Researcher: A phenylalanine sits among the arginines and lysines of this site on a bacterial HTH hxlR-type domain-containing protein. The target sequence is: MKSKNPKKLAGGCAFRQTLDMLEGKWKFAIIHSLLQHGTLRFKTLERDVAGITPRMLIKELKLLEAHGIVSRQAYATVPPTVEYTLTECGRTLAPIVQAIEEWGLKNQAVISGSLDAQE

The starting design, a 69-residue minibinder, is: PDLEDDIMDIFAYYAYPGPAEYYSYFRRDLRRILRRDPSPEVRAAIRRARRLFEEALAEEEDEDEEEGQ

Co-folded model of the target and the binder:
């Protein structure tokens, strides 16, 4: 009767849906930066997320806003300014981001050796 | 107060909601910055921002393209 209607996934896919929402190299780094600094201008956020390009940052912020994780505030100043902050929902990711950071600190030999080798 | 920060805010302000609709405003605001500081560094930053904006226009036309590759 109904064709596939993928607006919402069943609860059994919550883990997969969360991973899809947060996948990629950049989303957790963006969230971490906003957790640490609160509200940031675009270039400040780009500078804090090492290696991201402005084009990729726009793309990631659009996805994070579409998912309700990041809020964009745009001001018609001269010149115009734009700021990004975590929504209330986005801030609830803090324990996950903290767990990632704590794991990294506990496993520095693995992390540091790999990063140095890639220079 | 880094003018490159201002240039990139102009980019983010206009490219995000609809680059085709806002291109003329984007150019107007960049010209305002260039009039204040026509240094080679500012000119280079403006050229870079224009390239990024034009890429955003192209991506809007190819919205099915993802970075899966």
């Amino acid at each position: 009767m109904k064709s596939k209607n993928p607006k919402k996934l069943a609860g059994g896919c919550a883990f997969r849906q969360t991973l899809d929402m947060l996948e990629g190299k950049w989303k957790f780094a963006i969230i971490h930066s906003l957790l640490q600094h609160g509200t940031l201008r675009f270039k400040t956020l780009e500078r804090d997320v090492a290696g991201i390009t402005p084009r990729m940052l726009i793309k990631e912020l659009k996805l994070l806003e579409a998912h309700g994780i990041v809020s964009r505030q745009a001001y018609a100043t001269v010149p115009p300014t734009v700021e990004y902050t975590l929504t209330e929902c986005g801030r609830t990711l803090a324990p996950i981001v903290q767990a990632i950071e704590e794991w990294g600190l506990k496993n520095q030999a693995v992390i540091s050796g790999s990063l140095d080798a890639q220079e | 107060p880094d003018l490159e920060d201002d240039i990139m805010d102009i980019f983010a302000y206009y490219a995000y909601p609809g680059p085709a609709e806002y291109y003329s405003y984007f150019r107007r605001d960049l010209r305002r910055i260039l009039r204040r500081d026509p240094s080679p560094e500012v000119r280079a930053a403006i050229r870079r921002a224009r390239r990024l904006f034009e890429e955003a226009l192209a991506e809007e036309e190819d919205e099915d393209e993802e970075e899966g590759q």

How are substitutions in the binder judged?

Modeller: Every effect reflects how a computer model rates its predicted interface, so neither structures nor outcomes are measured. Each step is compared with the parent sequence, the best design so far.

Researcher: What does p.Arg32Asp/p.Arg50Lys do?

Modeller: Binder Arg32, in helix 2, only grazes target Val78, and binder Arg50, in helix 3, has no lasting contact. The pair is predicted to be harmless but brings no gain, so the parent sequence stays. Neither new residue engages the target, which probably explains why even a charge reversal is tolerated.

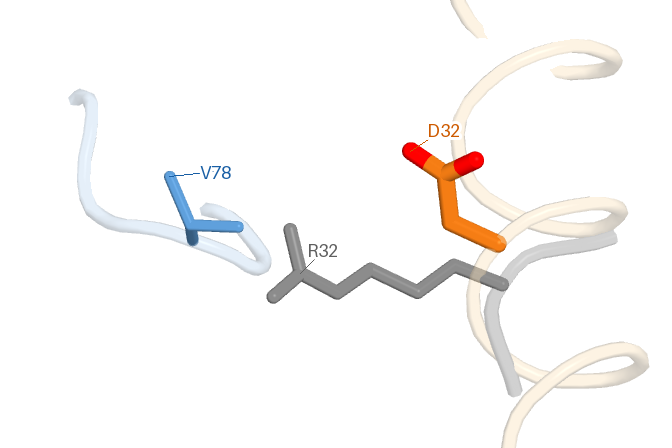
The p.Arg32Asp substitution beside target Val78, with the old side chain gray, the new one orange and the target blue. Here and below, any dashes link polar atoms that lie close in one sampled model; the description keeps to bonds found in a majority of the models.

Researcher: And p.Glu4Gln/p.Glu67Val?

Modeller: In binder helix 1, Glu4 forms a salt bridge with target Lys43, while binder Glu67 has no target partner. The prediction is harmless, and neither is kept. Both replacements stay off the target, suggesting that this salt bridge is dispensable.

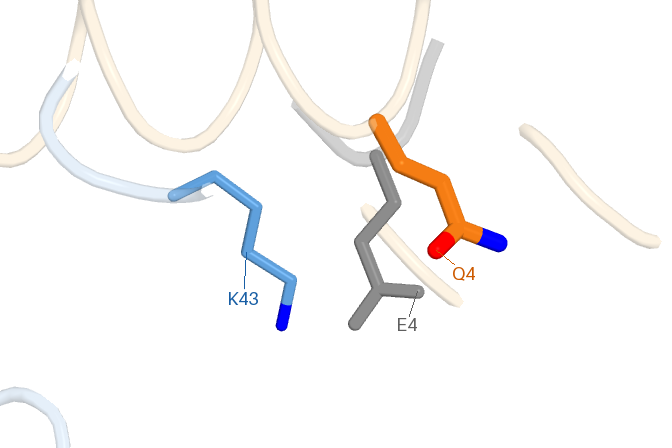
The p.Glu4Gln substitution with target Lys43.

Researcher: What about lengthening an acid with p.Asp6Glu?

Modeller: Binder Asp6 pairs with target Arg41 and rests against target Pro79. Predicted to be neutral, the substitution is left behind. Glutamate keeps the proline contact but loses the salt bridge, and binder Glu55 loses its bridge to target Arg55, so neither pairing seems essential here.

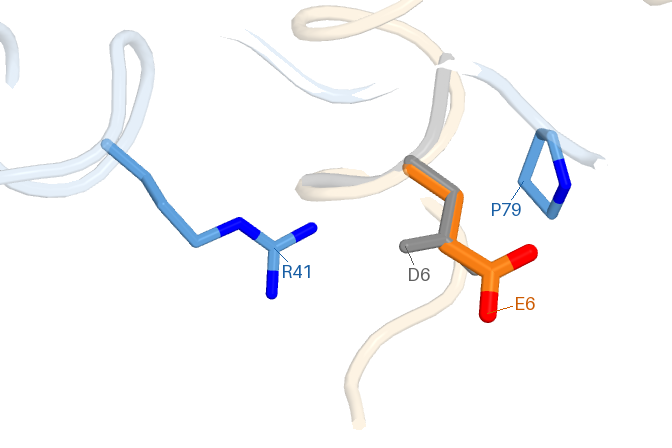
The p.Asp6Glu substitution with target Arg41 and Pro79.

Researcher: How does p.Tyr16Thr fare?

Modeller: Binder Tyr16, in helix 1, lies against target Ile58, Lys62 and Arg72 and hydrogen-bonds to target Glu65. The substitution is predicted to be helpful and enters the parent sequence. Threonine still touches Arg72 and makes a backbone hydrogen bond with Lys62. Elsewhere, binder Ile33 reaches target Pro79, and binder Leu52 meets target Arg55. A smaller side chain may let the binder settle more closely.

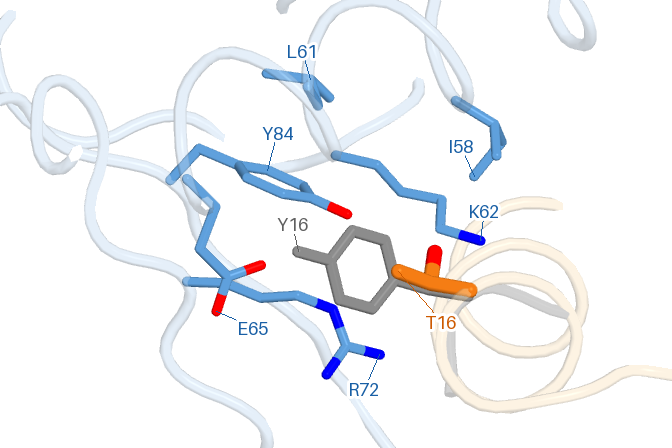
The p.Tyr16Thr substitution with target Ile58, Lys62, Glu65 and Arg72.

Researcher: What happens with p.Phe11His/p.Ala12Ser?

Modeller: Both original helix 1 residues touch the target's phenylalanine, Phe42, and binder Phe11 also meets target Ile58. Together the substitutions are predicted to be severely harmful, and they are dropped. The binder cannot be placed reliably, so its new contacts are unknown. Polar groups probably suit this hydrophobic patch poorly, though neither substitution can be blamed alone.

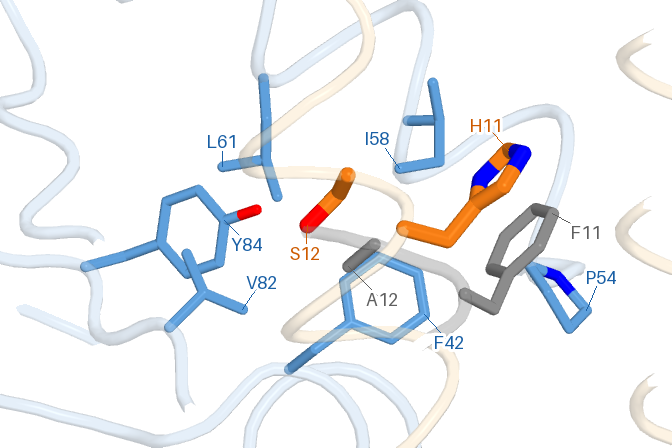
The p.Phe11His/p.Ala12Ser variant laid onto the earlier pose, with target Phe42, Pro54 and Ile58.

Researcher: And p.Ala15Val/p.Tyr23Glu/p.Arg27Leu?

Modeller: Binder Ala15 in helix 1 has no stable target contact, nor do binder Tyr23 and Arg27 in helix 2. This set is predicted to be helpful, and all three carry forward. Binder Val15 now touches target Ile58, while the other two remain off the interface. Valine may extend the hydrophobic contact, but the helix 2 substitutions could also contribute.

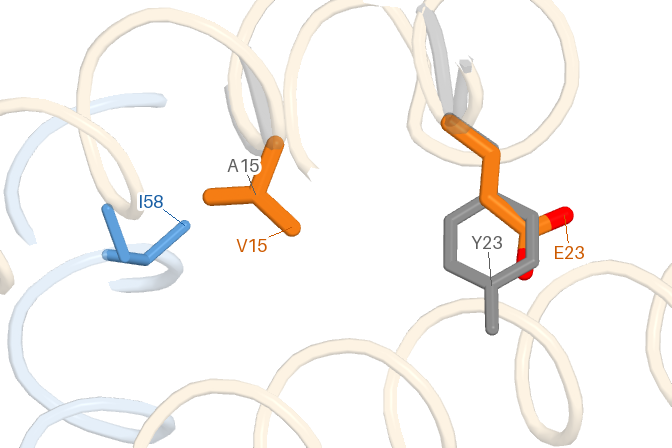
The p.Ala15Val/p.Tyr23Glu substitutions with target Ile58.

Researcher: What comes of p.Asp6Glu/p.Asp9Asn/p.Tyr13Met?

Modeller: Binder Asp6 and Asp9 both pair with target Arg41, and binder Tyr13 covers target Ala74, Tyr75 and Pro80. The combination is predicted to be very harmful and is not kept. The Arg41 salt bridges vanish, and binder Asn9 merely brushes the surface, although binder Met13 contacts target Ala74, Pro80 and Val82. Since p.Asp6Glu alone appears harmless in an earlier parent sequence, losing the remaining pairing with Arg41 is a plausible cause, but methionine may share the blame.

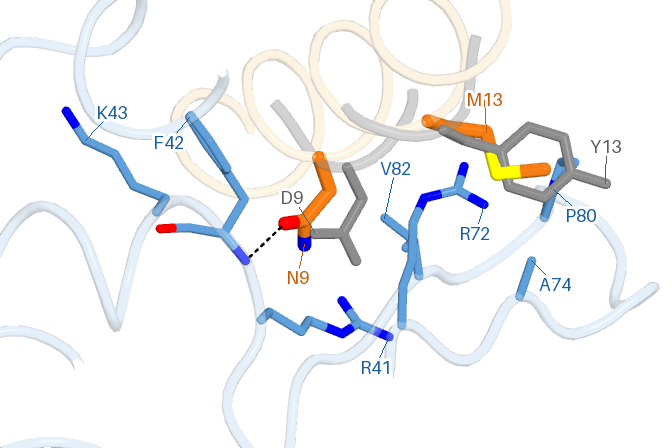
The p.Asp9Asn/p.Tyr13Met substitutions with target Arg41, Ala74, Pro80 and Val82.

Researcher: Does p.Pro1Ser change anything?

Modeller: Binder Pro1 sits at the chain's tip with no regular target partner. Its replacement is predicted to be harmless, leaving the parent sequence as it is. Serine finds no partner either, which fits that result.

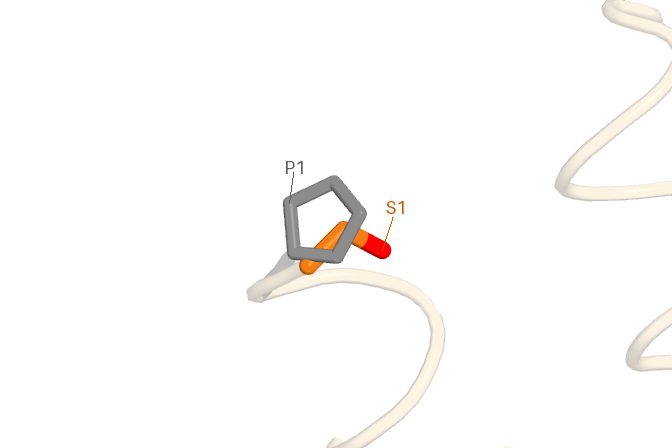
The p.Pro1Ser substitution, with no target residue near enough to draw.

Researcher: What about p.Phe11Arg/p.Ala12Arg/p.Glu59Asp?

Modeller: Binder Phe11 and Ala12 sit against target Phe42, while binder Glu59, in helix 3, bridges to target Arg55 and Lys59. The predicted effect is strongly harmful, so the set is discarded. No trustworthy complex emerges. Long, positive side chains probably fit badly on a hydrophobic patch ringed by positive charges, though the shorter acid may matter too.

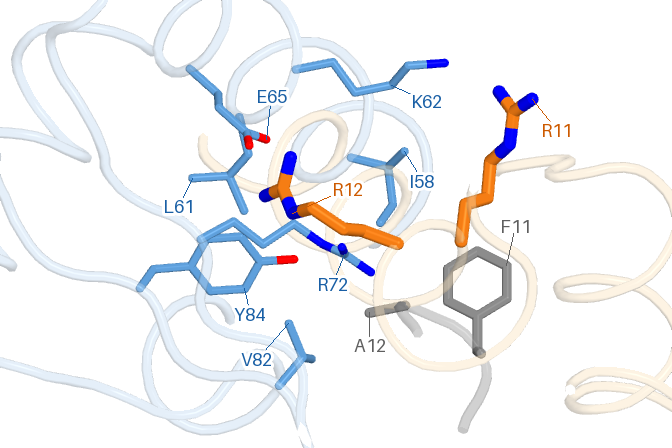
The p.Phe11Arg/p.Ala12Arg substitutions laid onto the earlier pose, with target Ile58, Leu61, Arg72 and Tyr84.

Researcher: And p.Pro1Ser/p.Tyr13Ile?

Modeller: Binder Pro1 is still off the target. Binder Tyr13 lies over target Ala74, Tyr75 and Pro80, with a backbone hydrogen bond to target Arg72. The pair is predicted to be helpful, and both join the parent sequence. Isoleucine keeps that bond and nestles against target Pro80, Thr81 and Val82. Binder Asp9 gains hydrogen bonds to the backbone of target Phe42 and Val82, although binder Ile10, Ala12 and Tyr14 give up some contact. With p.Pro1Ser neutral alone, isoleucine is the likely cause, perhaps because its compact shape lets Asp9 sit closer.

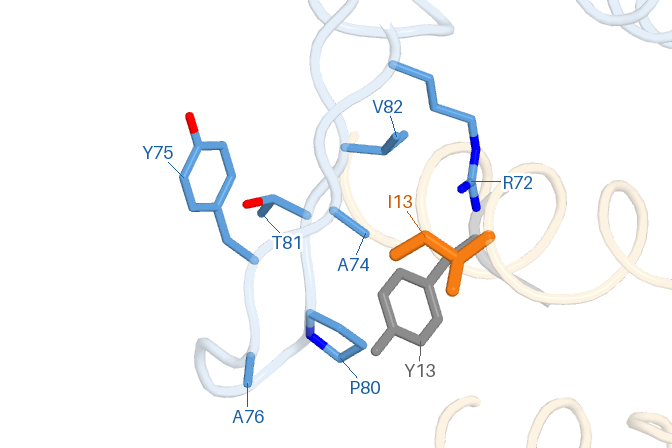
The p.Tyr13Ile substitution with target Arg72, Ala74, Pro80, Thr81 and Val82.

Researcher: What does p.Asp2Ser do?

Modeller: Binder Asp2 begins helix 1 without a persistent target contact. The substitution is predicted to be harmless and is not adopted. Serine also stays clear, and binder Ile13 loses its backbone bond to target Arg72 at no apparent cost.

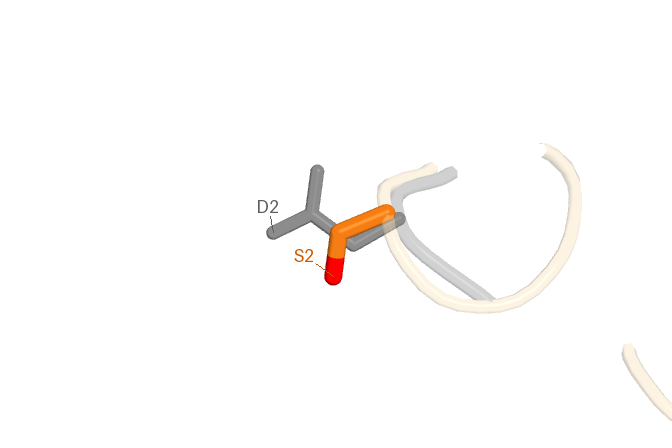
The p.Asp2Ser substitution, with no target residue in drawing range.

Researcher: How about p.Asp6Leu/p.Asp9Trp/p.Ile13Gln?

Modeller: Both binder aspartates pair with target Arg41, with Asp9 also bonding to the target backbone, and binder Ile13 lies along target Pro80 to Val82. Replacing them is predicted to be highly harmful, so the parent sequence stands. There is no dependable arrangement to inspect. Tryptophan probably cannot fit where aspartate does, but the lost charges and the polar glutamine are also candidates.

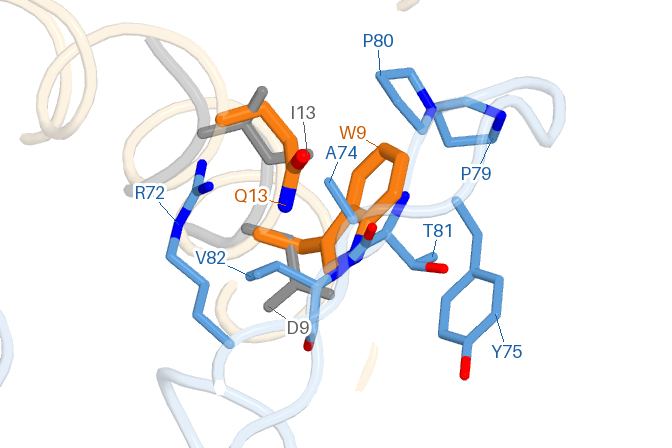
The p.Asp9Trp/p.Ile13Gln substitutions laid onto the earlier pose, with target Arg72, Pro80, Thr81 and Val82.

Researcher: And p.Ile33Val/p.Arg48Tyr?

Modeller: Binder Ile33, in helix 2, touches target Pro79. Binder Arg48, in helix 3, pairs with target Glu46 but lies near the like charge of target Lys43. The result is predicted to be neutral, and neither is retained. Valine keeps the proline contact, and tyrosine meets target Pro54. Relief from repulsion and new packing may offset the lost salt bridge.

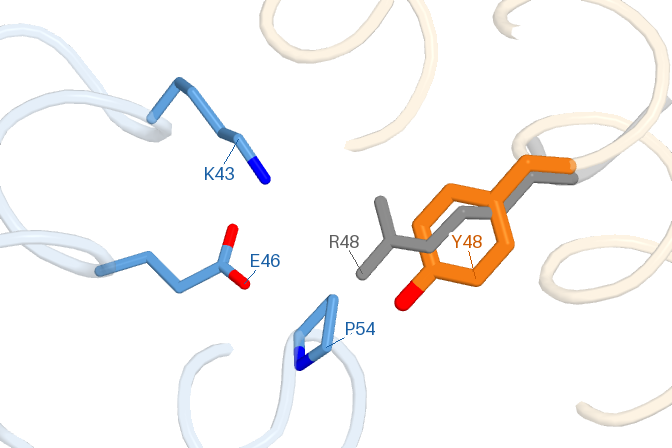
The p.Arg48Tyr substitution with target Lys43, Glu46 and Pro54.

Researcher: What follows from p.Phe11Leu/p.Glu55Gln?

Modeller: Binder Phe11 contacts target Phe42 and Ile58, and binder Glu55, in helix 3, pairs with target Arg55. Though conservative, the pair is predicted to be severely harmful and is set aside. The binder's placement becomes uncertain. The Glu55 bridge disappears without penalty under p.Asp6Glu, which hints that the aromatic ring matters more, but this step does not separate them.

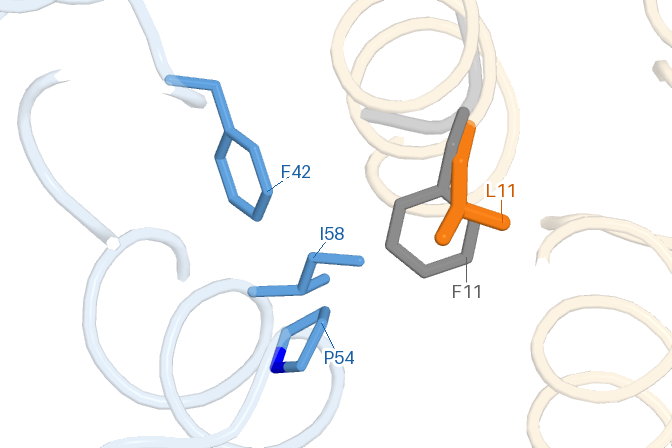
The p.Phe11Leu substitution with target Phe42, Pro54 and Ile58.

Researcher: What about p.Asp5Glu/p.Val15Leu/p.Glu55Asp?

Modeller: Binder Asp5 touches target Lys43 and pairs with target Arg47, binder Val15 meets target Ile58, and binder Glu55 pairs with target Arg55. A very harmful effect is predicted, and none carries forward. No reliable contacts are available to explain it. Every charge is preserved, so side-chain length or shape presumably matters at one or more of these positions.

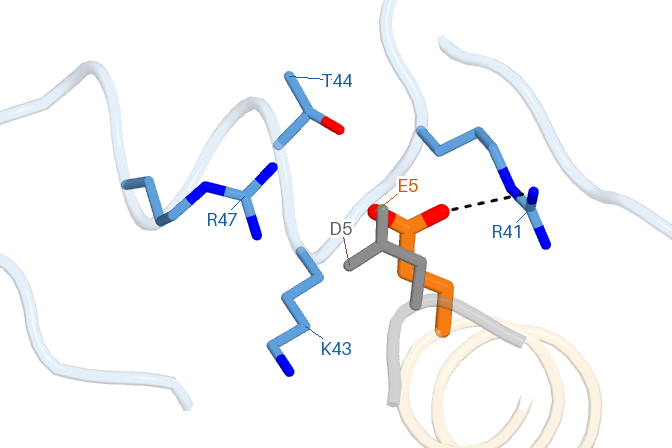
The p.Asp5Glu substitution with target Arg41, Lys43, Thr44 and Arg47.

Researcher: And p.Ser24Gly?

Modeller: Binder Ser24, in helix 2, makes no sustained target contact. Glycine is predicted to be harmless there, and the parent sequence is unchanged. It makes no contact either, and its flexibility seems tolerated.

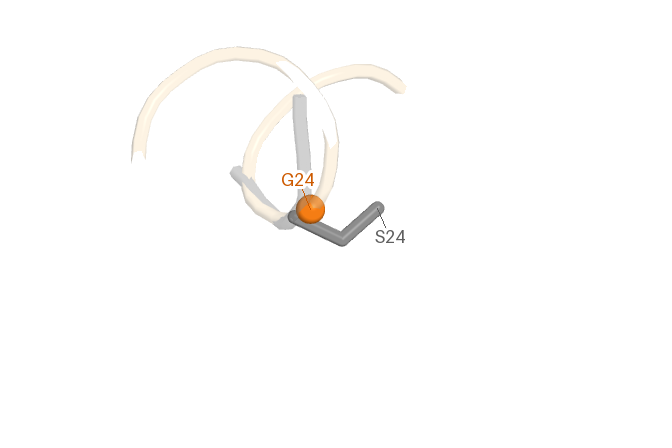
The p.Ser24Gly substitution, with no target residue close enough to show.

Researcher: Which design is best overall?

Modeller: The one carrying p.Pro1Ser/p.Tyr13Ile/p.Ala15Val/p.Tyr16Thr/p.Tyr23Glu/p.Arg27Leu is predicted to be far better than the start, with a confidently modelled interface. Its sequence is: SDLEDDIMDIFAIYVTPGPAEYESYFLRDLRRILRRDPSPEVRAAIRRARRLFEEALAEEEDEDEEEGQ

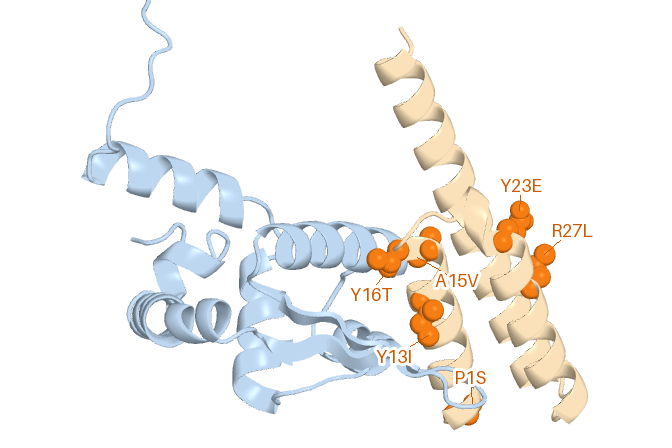
The whole final complex, with the target pale blue, the binder pale orange and side chains that differ from the start as orange spheres.

Researcher: What does this target want from a binder?

Modeller: The predictions favor a helix 1 with a closely fitted hydrophobic face. Binder Met8, Phe11 and Ala12 cover target Phe42, while binder Phe11 and Val15 meet target Ile58. Compact, branched side chains are preferred to tyrosine at binder positions 13 and 16, with isoleucine against target Pro80 to Val82 and threonine beside target Lys62 and Arg72.

Around that face, acids match the target's positive charges. Binder Asp9 appears central, joining target Arg41 and the nearby backbone. Binder Asp5, Asp6, Glu55 and Glu59 add further salt bridges, though some look dispensable, and the substitutions tried near the chain ends matter little.

The predictions argue against replacing binder Phe11, putting polar or charged groups at binder positions 11 and 12, removing the acid at position 9, or assuming that a similar side chain of different length will fit. Each of those cautions rests on substitutions made in combination.